Nanobody variants against a bacterial antibiotic biosynthesis monooxygenase

Our target is a bacterial antibiotic biosynthesis monooxygenase: MPEPLLTVVAELNAAPGKESELRDALLALIAPTRVEDGCVQYDLHESTDTPGQFVFYENWTSRDHLDRHLASPHLEAVKPRFGELLAAPPRILTYTRIG

Our starting nanobody, numbered sequentially like the target, is: QVQLVETGGGLVQPGGSLRLSCTASGFTVSDVGMRWVRQAPGKGLEWLSGITPRDGYPTYADSVKGRFTISRDNAKNTLYLQMNSLQPDDTAVYFCAADDPFPGWVYIMLGFGAYWGQGTQVTVSS

Predicted structure:
């Protein structure tokens, strides 16, 4: 049997006044990420209650593919901006589906 | 204790080549994502190239693709950057950087990595 997908939930919260700028930076990641090998799902969500709180919900075919995504030019280009754009370090957790 | 040490910089003429080395201690280079970054005089940091944990998949910025090659030697615990066809605008301090080797969580949003070397100067000049 092939291994189950690797699910990633990444929470990112904008620093005060950076909500729109963070949203735009995160939106720009979607198209280049969805064409990567091993990207099964890569969806950005914004909190209905609190503007500027975001979640990526992702599914990858393997940990190696996730690692390649994290080393991608599009992600490396945005990483230096996150120190100014985020209120706190992101919370990034991985899961395997069991149901 | 995690440590990264870059060597191999120097003065080279336009069109020349250099190979930079980054020797790691306190972790195994194949266990984490690693990368090369440079800073030209008066400029910000520029990501150049990365290599993935385990399978070693290389990535490159468009500005260096075809001229620079990232590699690693796991037996020597060392990351390399082969730089060919160097031009004056490649003049910079070059750094290697690594993700946090002691885990569970990778804070990918903290710039180009958790640990950095001291940098090595590359000068391309007639």

Every structure and change in binding here is computed, not measured.

Step 1. We check T52->I + M109->L in silico, and it looks like a downgrade from the starting design, our reference. There, the binder's T52 in CDR2 rests against target D67 and R68, while M109 in CDR3 meets target L86. The variant has no reliable pose, so we cannot blame either mutation individually.

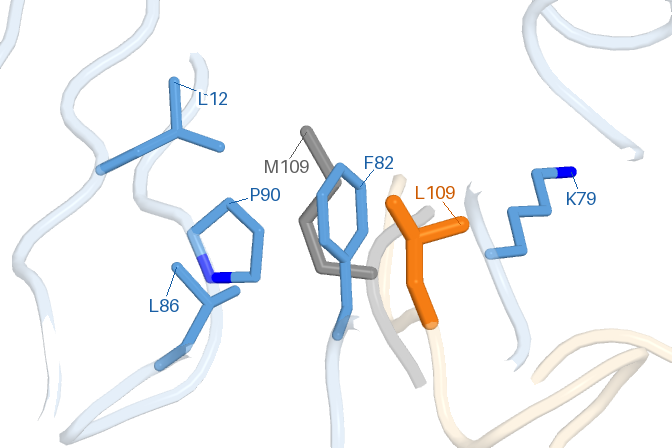
M109->L, with the old side chain gray, the new one orange, and target residues including K79, F82 and L86 blue. Each close-up shows one of several predicted models, with close polar atoms joined by dashes; the text counts only contacts that most of the models share.

Step 2. Under P53->Y + F112->R, predicted binding is worse. In the reference, binder P53 touches target D67, and binder F112 lies against target P80. Replacing an aromatic ring with a charge may spoil that nonpolar contact, but the variant cannot be placed with confidence.

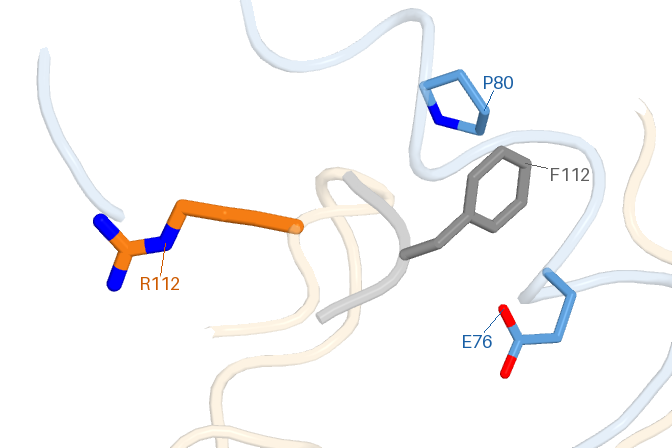
F112->R overlaid on the reference pose, with target E76 and P80.

Step 3. The computed binding outlook for Y57->Q + W105->M + F112->N is likely negative. Three binder rings disappear: Y57 from target R68, F112 from target P80, and W105, which only grazes target I92. Lost packing surface is a plausible cause, though the new pose is uncertain.

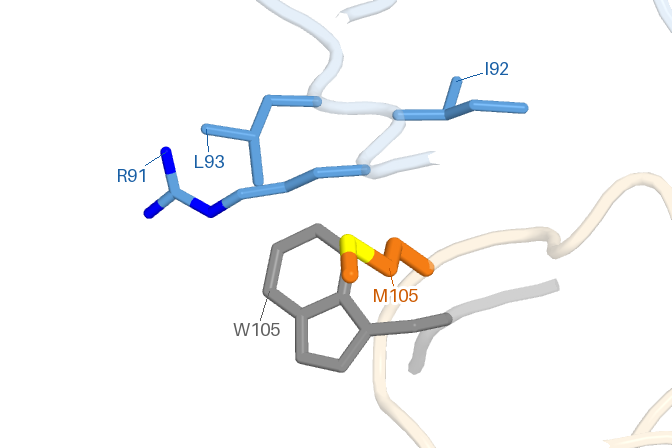
W105->M with target R91, I92 and L93.

Step 4. Checked in silico, W105->G + I108->T + M109->L looks like a wash, so the reference stays. Binder residues 105 and 108 have little contact before or after. Residue 109 leaves target L86 and merely brushes K79, F82 and P90, while binder L110 gains packing against target F82, perhaps offsetting that loss.

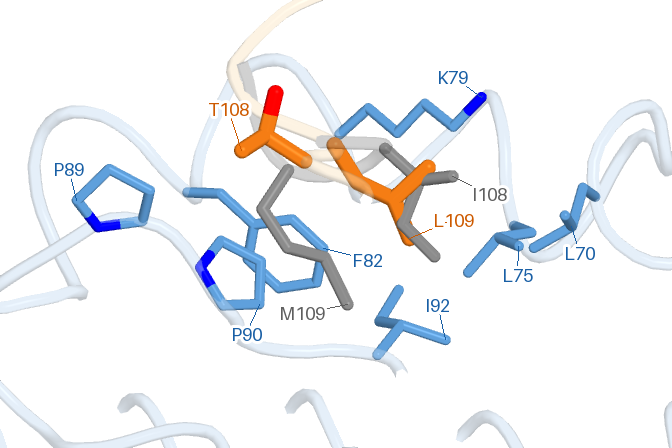
M109->L + I108->T with target K79, F82, P89 and P90.

Step 5. Under G111->L, modelled binding is better, and this becomes the reference. Glycine hardly reaches the target helix at K79 and P80, whereas leucine packs against K79 and hydrogen-bonds to it through its own backbone. Elsewhere, binder V106 meets target L93, binder I108 meets target P89, and binder Y107 forms a backbone hydrogen bond with the target strand at I92. Replacing a flexible glycine may help settle the whole CDR3 loop.

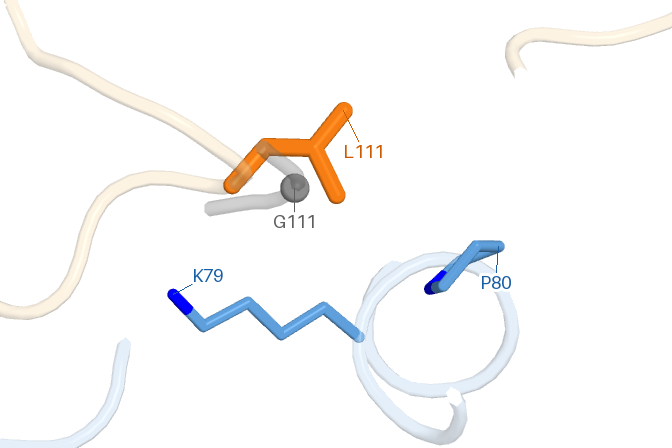
G111->L with target K79 and P80.

Step 6. For R35->N + V106->T, the predicted outlook is strongly negative. Asparagine cannot reproduce the salt bridge from binder R35 to target E76, and threonine puts a hydroxyl where V106 lies along target R91, I92 and L93. Either could hurt, and no dependable pose emerges.

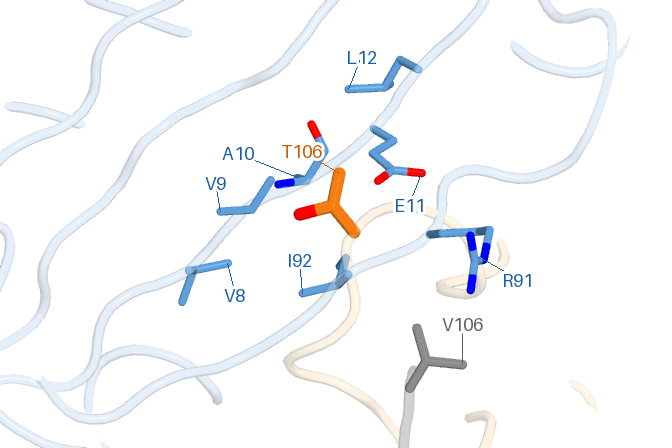
V106->T overlaid on the reference pose, with target V8 through L12, R91 and I92.

Step 7. In silico, P53->Y + M109->W + L111->Q looks like a large downgrade. In the reference, binder P53 contacts target D67, M109 contacts target K79 and P90, and L111 also leans on K79. Two bulky rings and a polar amide may disrupt that fit, but the variant's placement is unresolved.

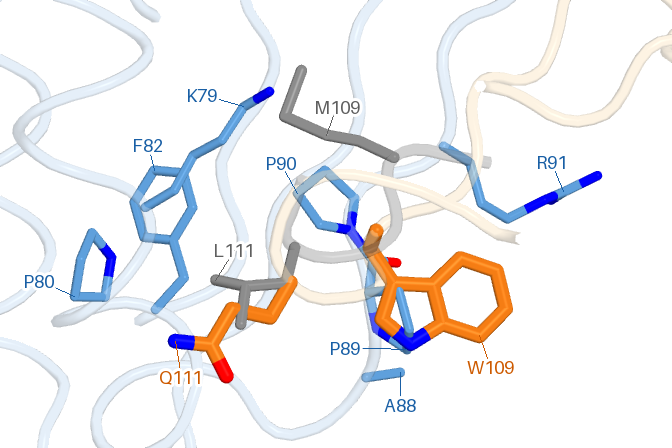
M109->W + L111->Q overlaid on the reference pose, with target K79, P80 and P90.

Step 8. With M109->L alone, binding is predicted to be worse. Methionine packs against target K79 and P90 and shares a backbone hydrogen bond with P90, while leucine only skims K79. Binder I108 gains target L70, but V106 loses target L93 and Y107 loses its bond to target I92. In this sequence context, the branched side chain seems to shift the loop off the strand.

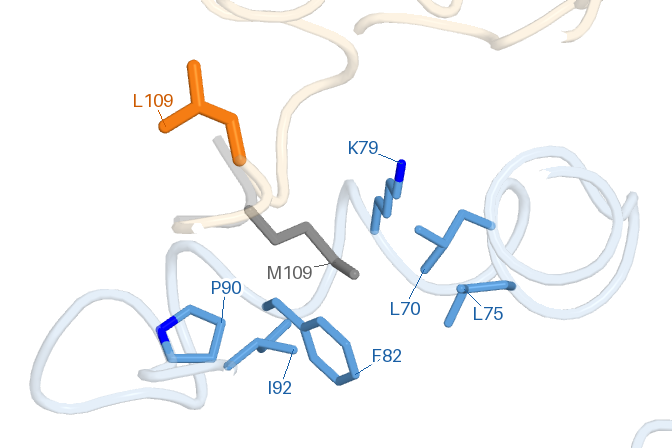
M109->L with target K79, P90 and I92.

Step 9. The modelled outlook for Y107->G is likely negative. The tyrosine's packing and backbone bond with target I92 both vanish, as do binder I108's contact with target R91 and binder M109's bond to target P90. Glycine can still make backbone bonds, so the side chain probably helps hold the loop in position.

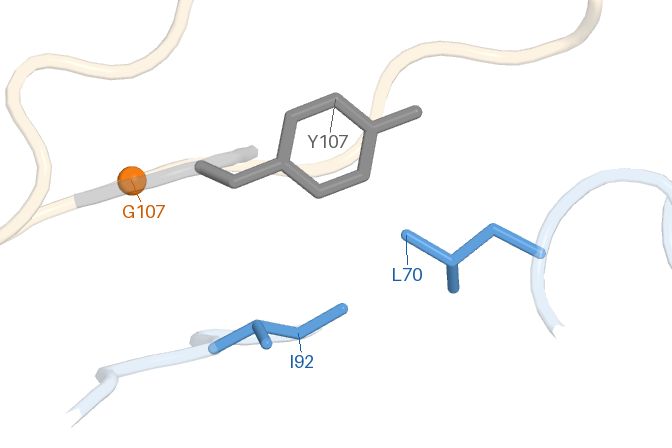
Y107->G with target L70 and I92.

Step 10. We check T52->S + Y57->L + F112->L in silico, and it looks like a major downgrade. All three side chains shrink: T52 against target D67 and R68, Y57 against target R68, and F112 against target E76, K79 and P80. Thinner packing over the helices may be responsible, although we have no trustworthy pose.

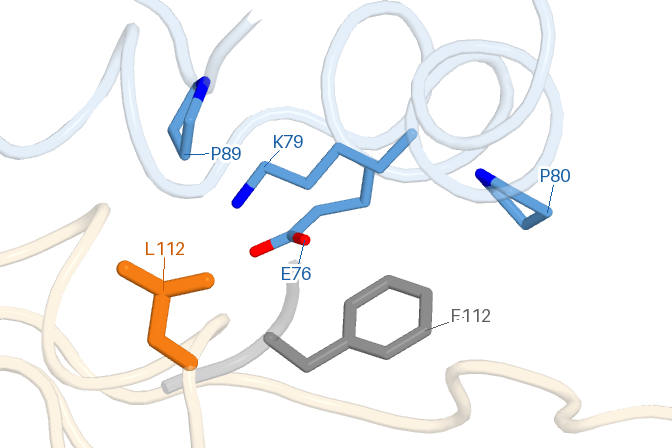
F112->L overlaid on the reference pose, with target E76, K79 and P80.

Step 11. Under T59->A + L111->N, expected binding is worse. Alanine touches target P73 but lacks the hydroxyl that bonds to the backbone of target A71. Asparagine loses leucine's hold on target K79, and the binder also gives up the V106 contact with target L93 and the Y107 bond to target I92. Both mutations may contribute.

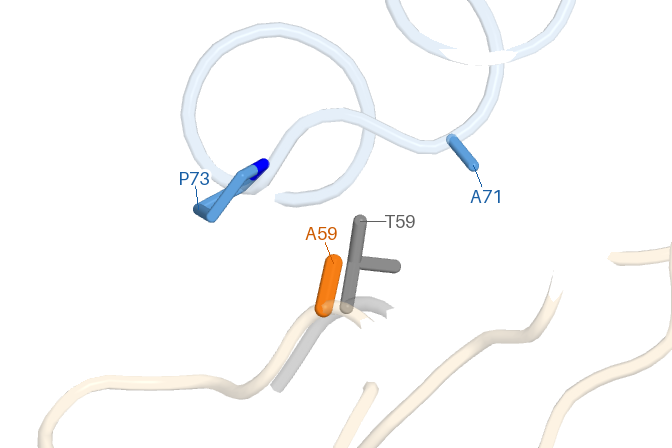
T59->A with target A71 and P73.

Step 12. The computed outlook for Y57->V + I108->Y is sharply negative. Valine removes the ring lying against target R68, while tyrosine adds bulk where isoleucine fits against target P89 and R91. Without a credible pose, we cannot distinguish lost packing from crowding.

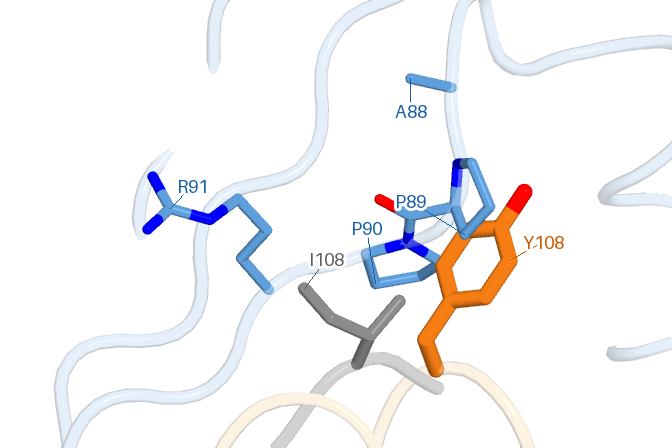
I108->Y overlaid on the reference pose, with target P89, P90 and R91.

Step 13. Checked in silico, R35->P + R54->K + I108->F looks like a severe downgrade. Proline removes the charge paired with target E76, lysine alters the group paired with target D67, and phenylalanine enlarges the side chain beside target P89 and R91. Proline could also distort the binder's backbone, but the new arrangement is uncertain.

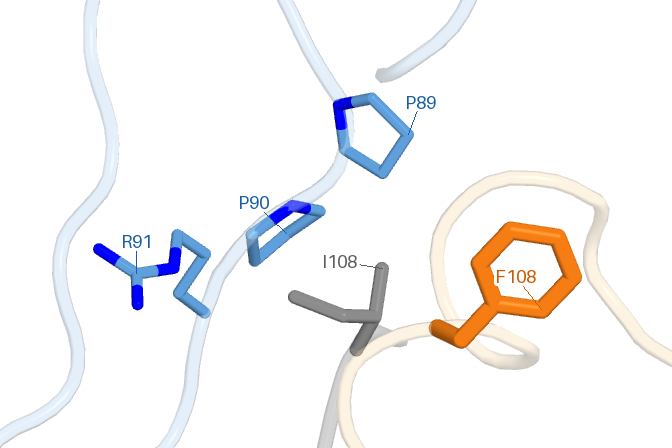
I108->F overlaid on the reference pose, with target P89, P90 and R91.

Step 14. Under T52->D + M109->W, predicted binding is far worse, with no convincing pose. Aspartate brings a negative charge to where threonine touches target D67, which may cause repulsion. Tryptophan may also be too large for methionine's place against target K79 and P90.

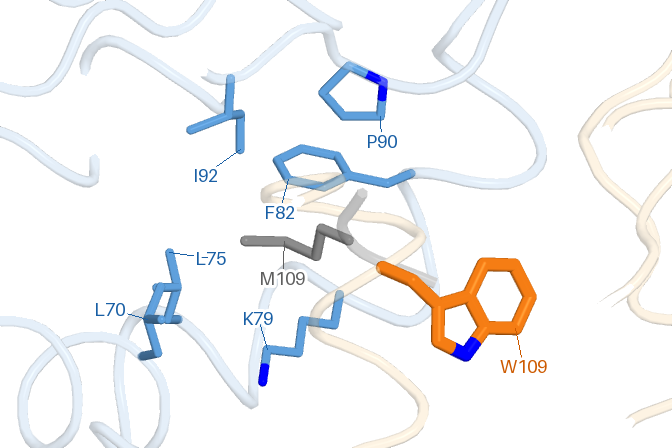
M109->W with target K79, F82, P90 and I92.

Step 15. For R35->H alone, the modelled outlook is strongly negative. Arginine packs against target E76 and forms a salt bridge with it, despite the target's positive K79 nearby. Histidine is shorter and mostly neutral, and the variant finds no reliable placement, suggesting that reach and charge matter here.

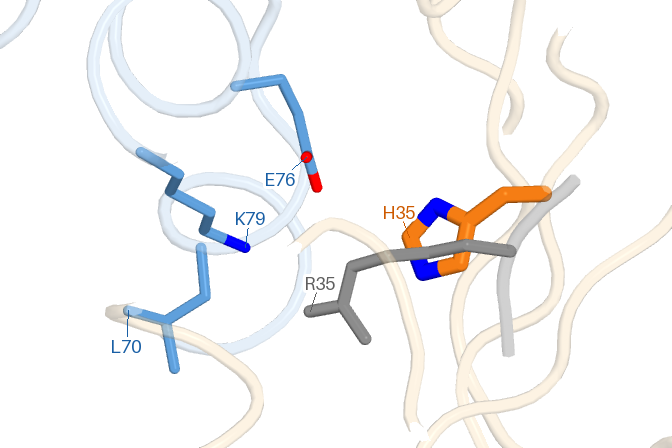
R35->H with target L70, E76 and K79.

Step 16. In silico, Y107->N looks like a large downgrade. As with glycine, we lose the ring that rests on target I92 and presumably supports the backbone bond. The pose is unresolved, and the contacts do not explain why asparagine fares worse than glycine.

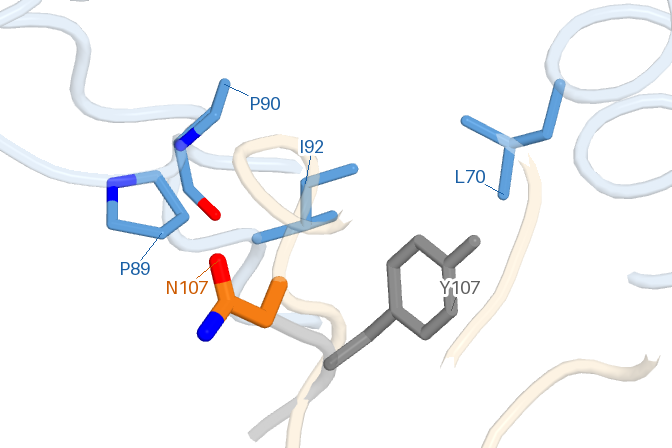
Y107->N overlaid on the reference pose, with target L70, P90 and I92.

Step 17. Under G33->I + P53->K, computed binding is far better, giving us a new reference. In CDR1, isoleucine reaches target D67 and L70 where glycine makes no lasting contact. Lysine forms a salt bridge with target D67, while binder R54 loses its own. Binder R35 also gains a bond to the backbone of target L70. Since one bridge replaces another, the added packing is an appealing explanation, but this step does not separate the mutations.

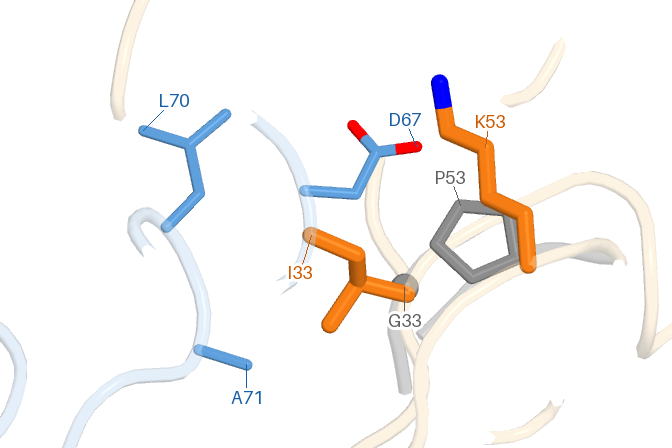
G33->I + P53->K with target D67, L70 and A71.

Step 18. The predicted outlook for K53->P + Y107->F + M109->L is likely positive, and all three enter the reference. With proline restored, binder R54 bridges to target D64 and D67, so the lysine appears dispensable. F107 and L109 keep their predecessors' packing and their backbone bonds to target I92 and P90, respectively. Leucine thus fits here despite its result in step 8, perhaps because its surroundings have changed.

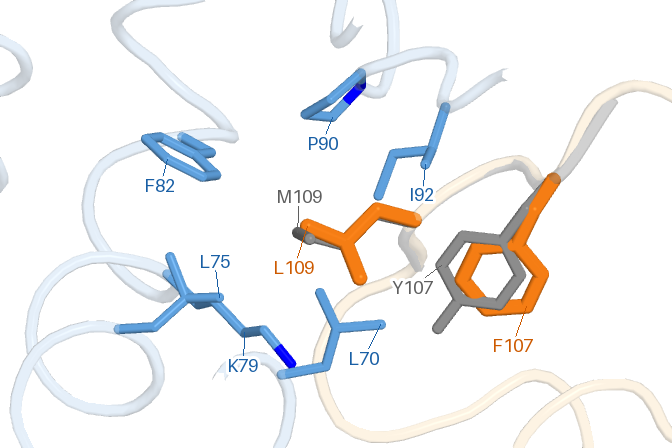
M109->L + Y107->F with target L70, K79, P90 and I92.

Step 19. We check V106->L + I108->D + F112->H in silico, and it looks like a downgrade. Binder residues 106 and 108 give up their packing along target P89, R91 and L93, and both backbone bonds to target P90 and I92 disappear. Histidine hydrogen-bonds to target E76 but loses P80, and the new bond apparently cannot compensate for the loosened loop.

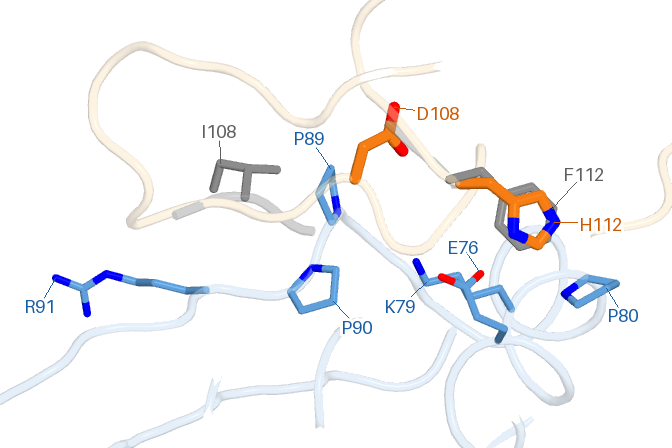
F112->H + I108->D with target E76, K79, P89 and R91.

The best design overall comes from step 18. It carries G33->I + Y107->F + M109->L + G111->L and is predicted to bind far better than the start: QVQLVETGGGLVQPGGSLRLSCTASGFTVSDVIMRWVRQAPGKGLEWLSGITPRDGYPTYADSVKGRFTISRDNAKNTLYLQMNSLQPDDTAVYFCAADDPFPGWVFILLLFGAYWGQGTQVTVSS

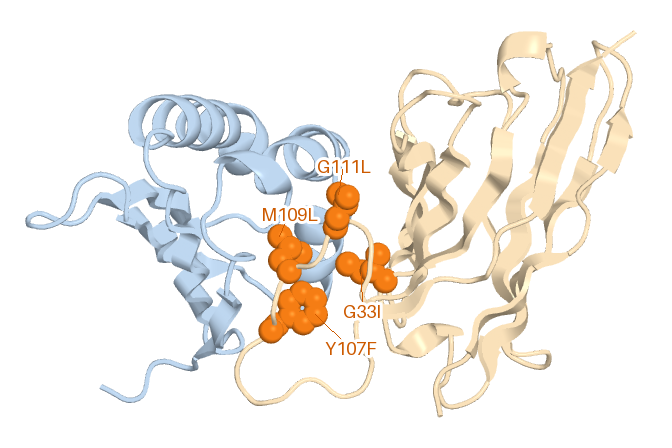
The final complex, with the target pale blue, the binder pale orange, and side chains that differ from the start as orange spheres.

So what does this target want? Along its helices, the predictions favor a long, positive R35 on the binder facing target E76, and a nonpolar I33 against target D67, L70 and A71. They also favor keeping the binder's CDR2, where R54 pairs with target D64 and D67, T52, D55 and Y57 meet target R68, and T59 bonds to target A71, although these positions are never tested singly.

In CDR3, they favor an aromatic ring at 107, with no need for a hydroxyl, and medium-sized nonpolar side chains at 106, 108 and 109, supporting backbone bonds to target P90 and I92. Binder L111 and F112 then cover target K79 and P80. The predictions argue most directly against losing arginine at 35, losing the ring at 107 or leaving glycine at 111. More tentatively, from combined mutations, they disfavor bulky rings at 108 or 109 and polar replacements at 111 or 112.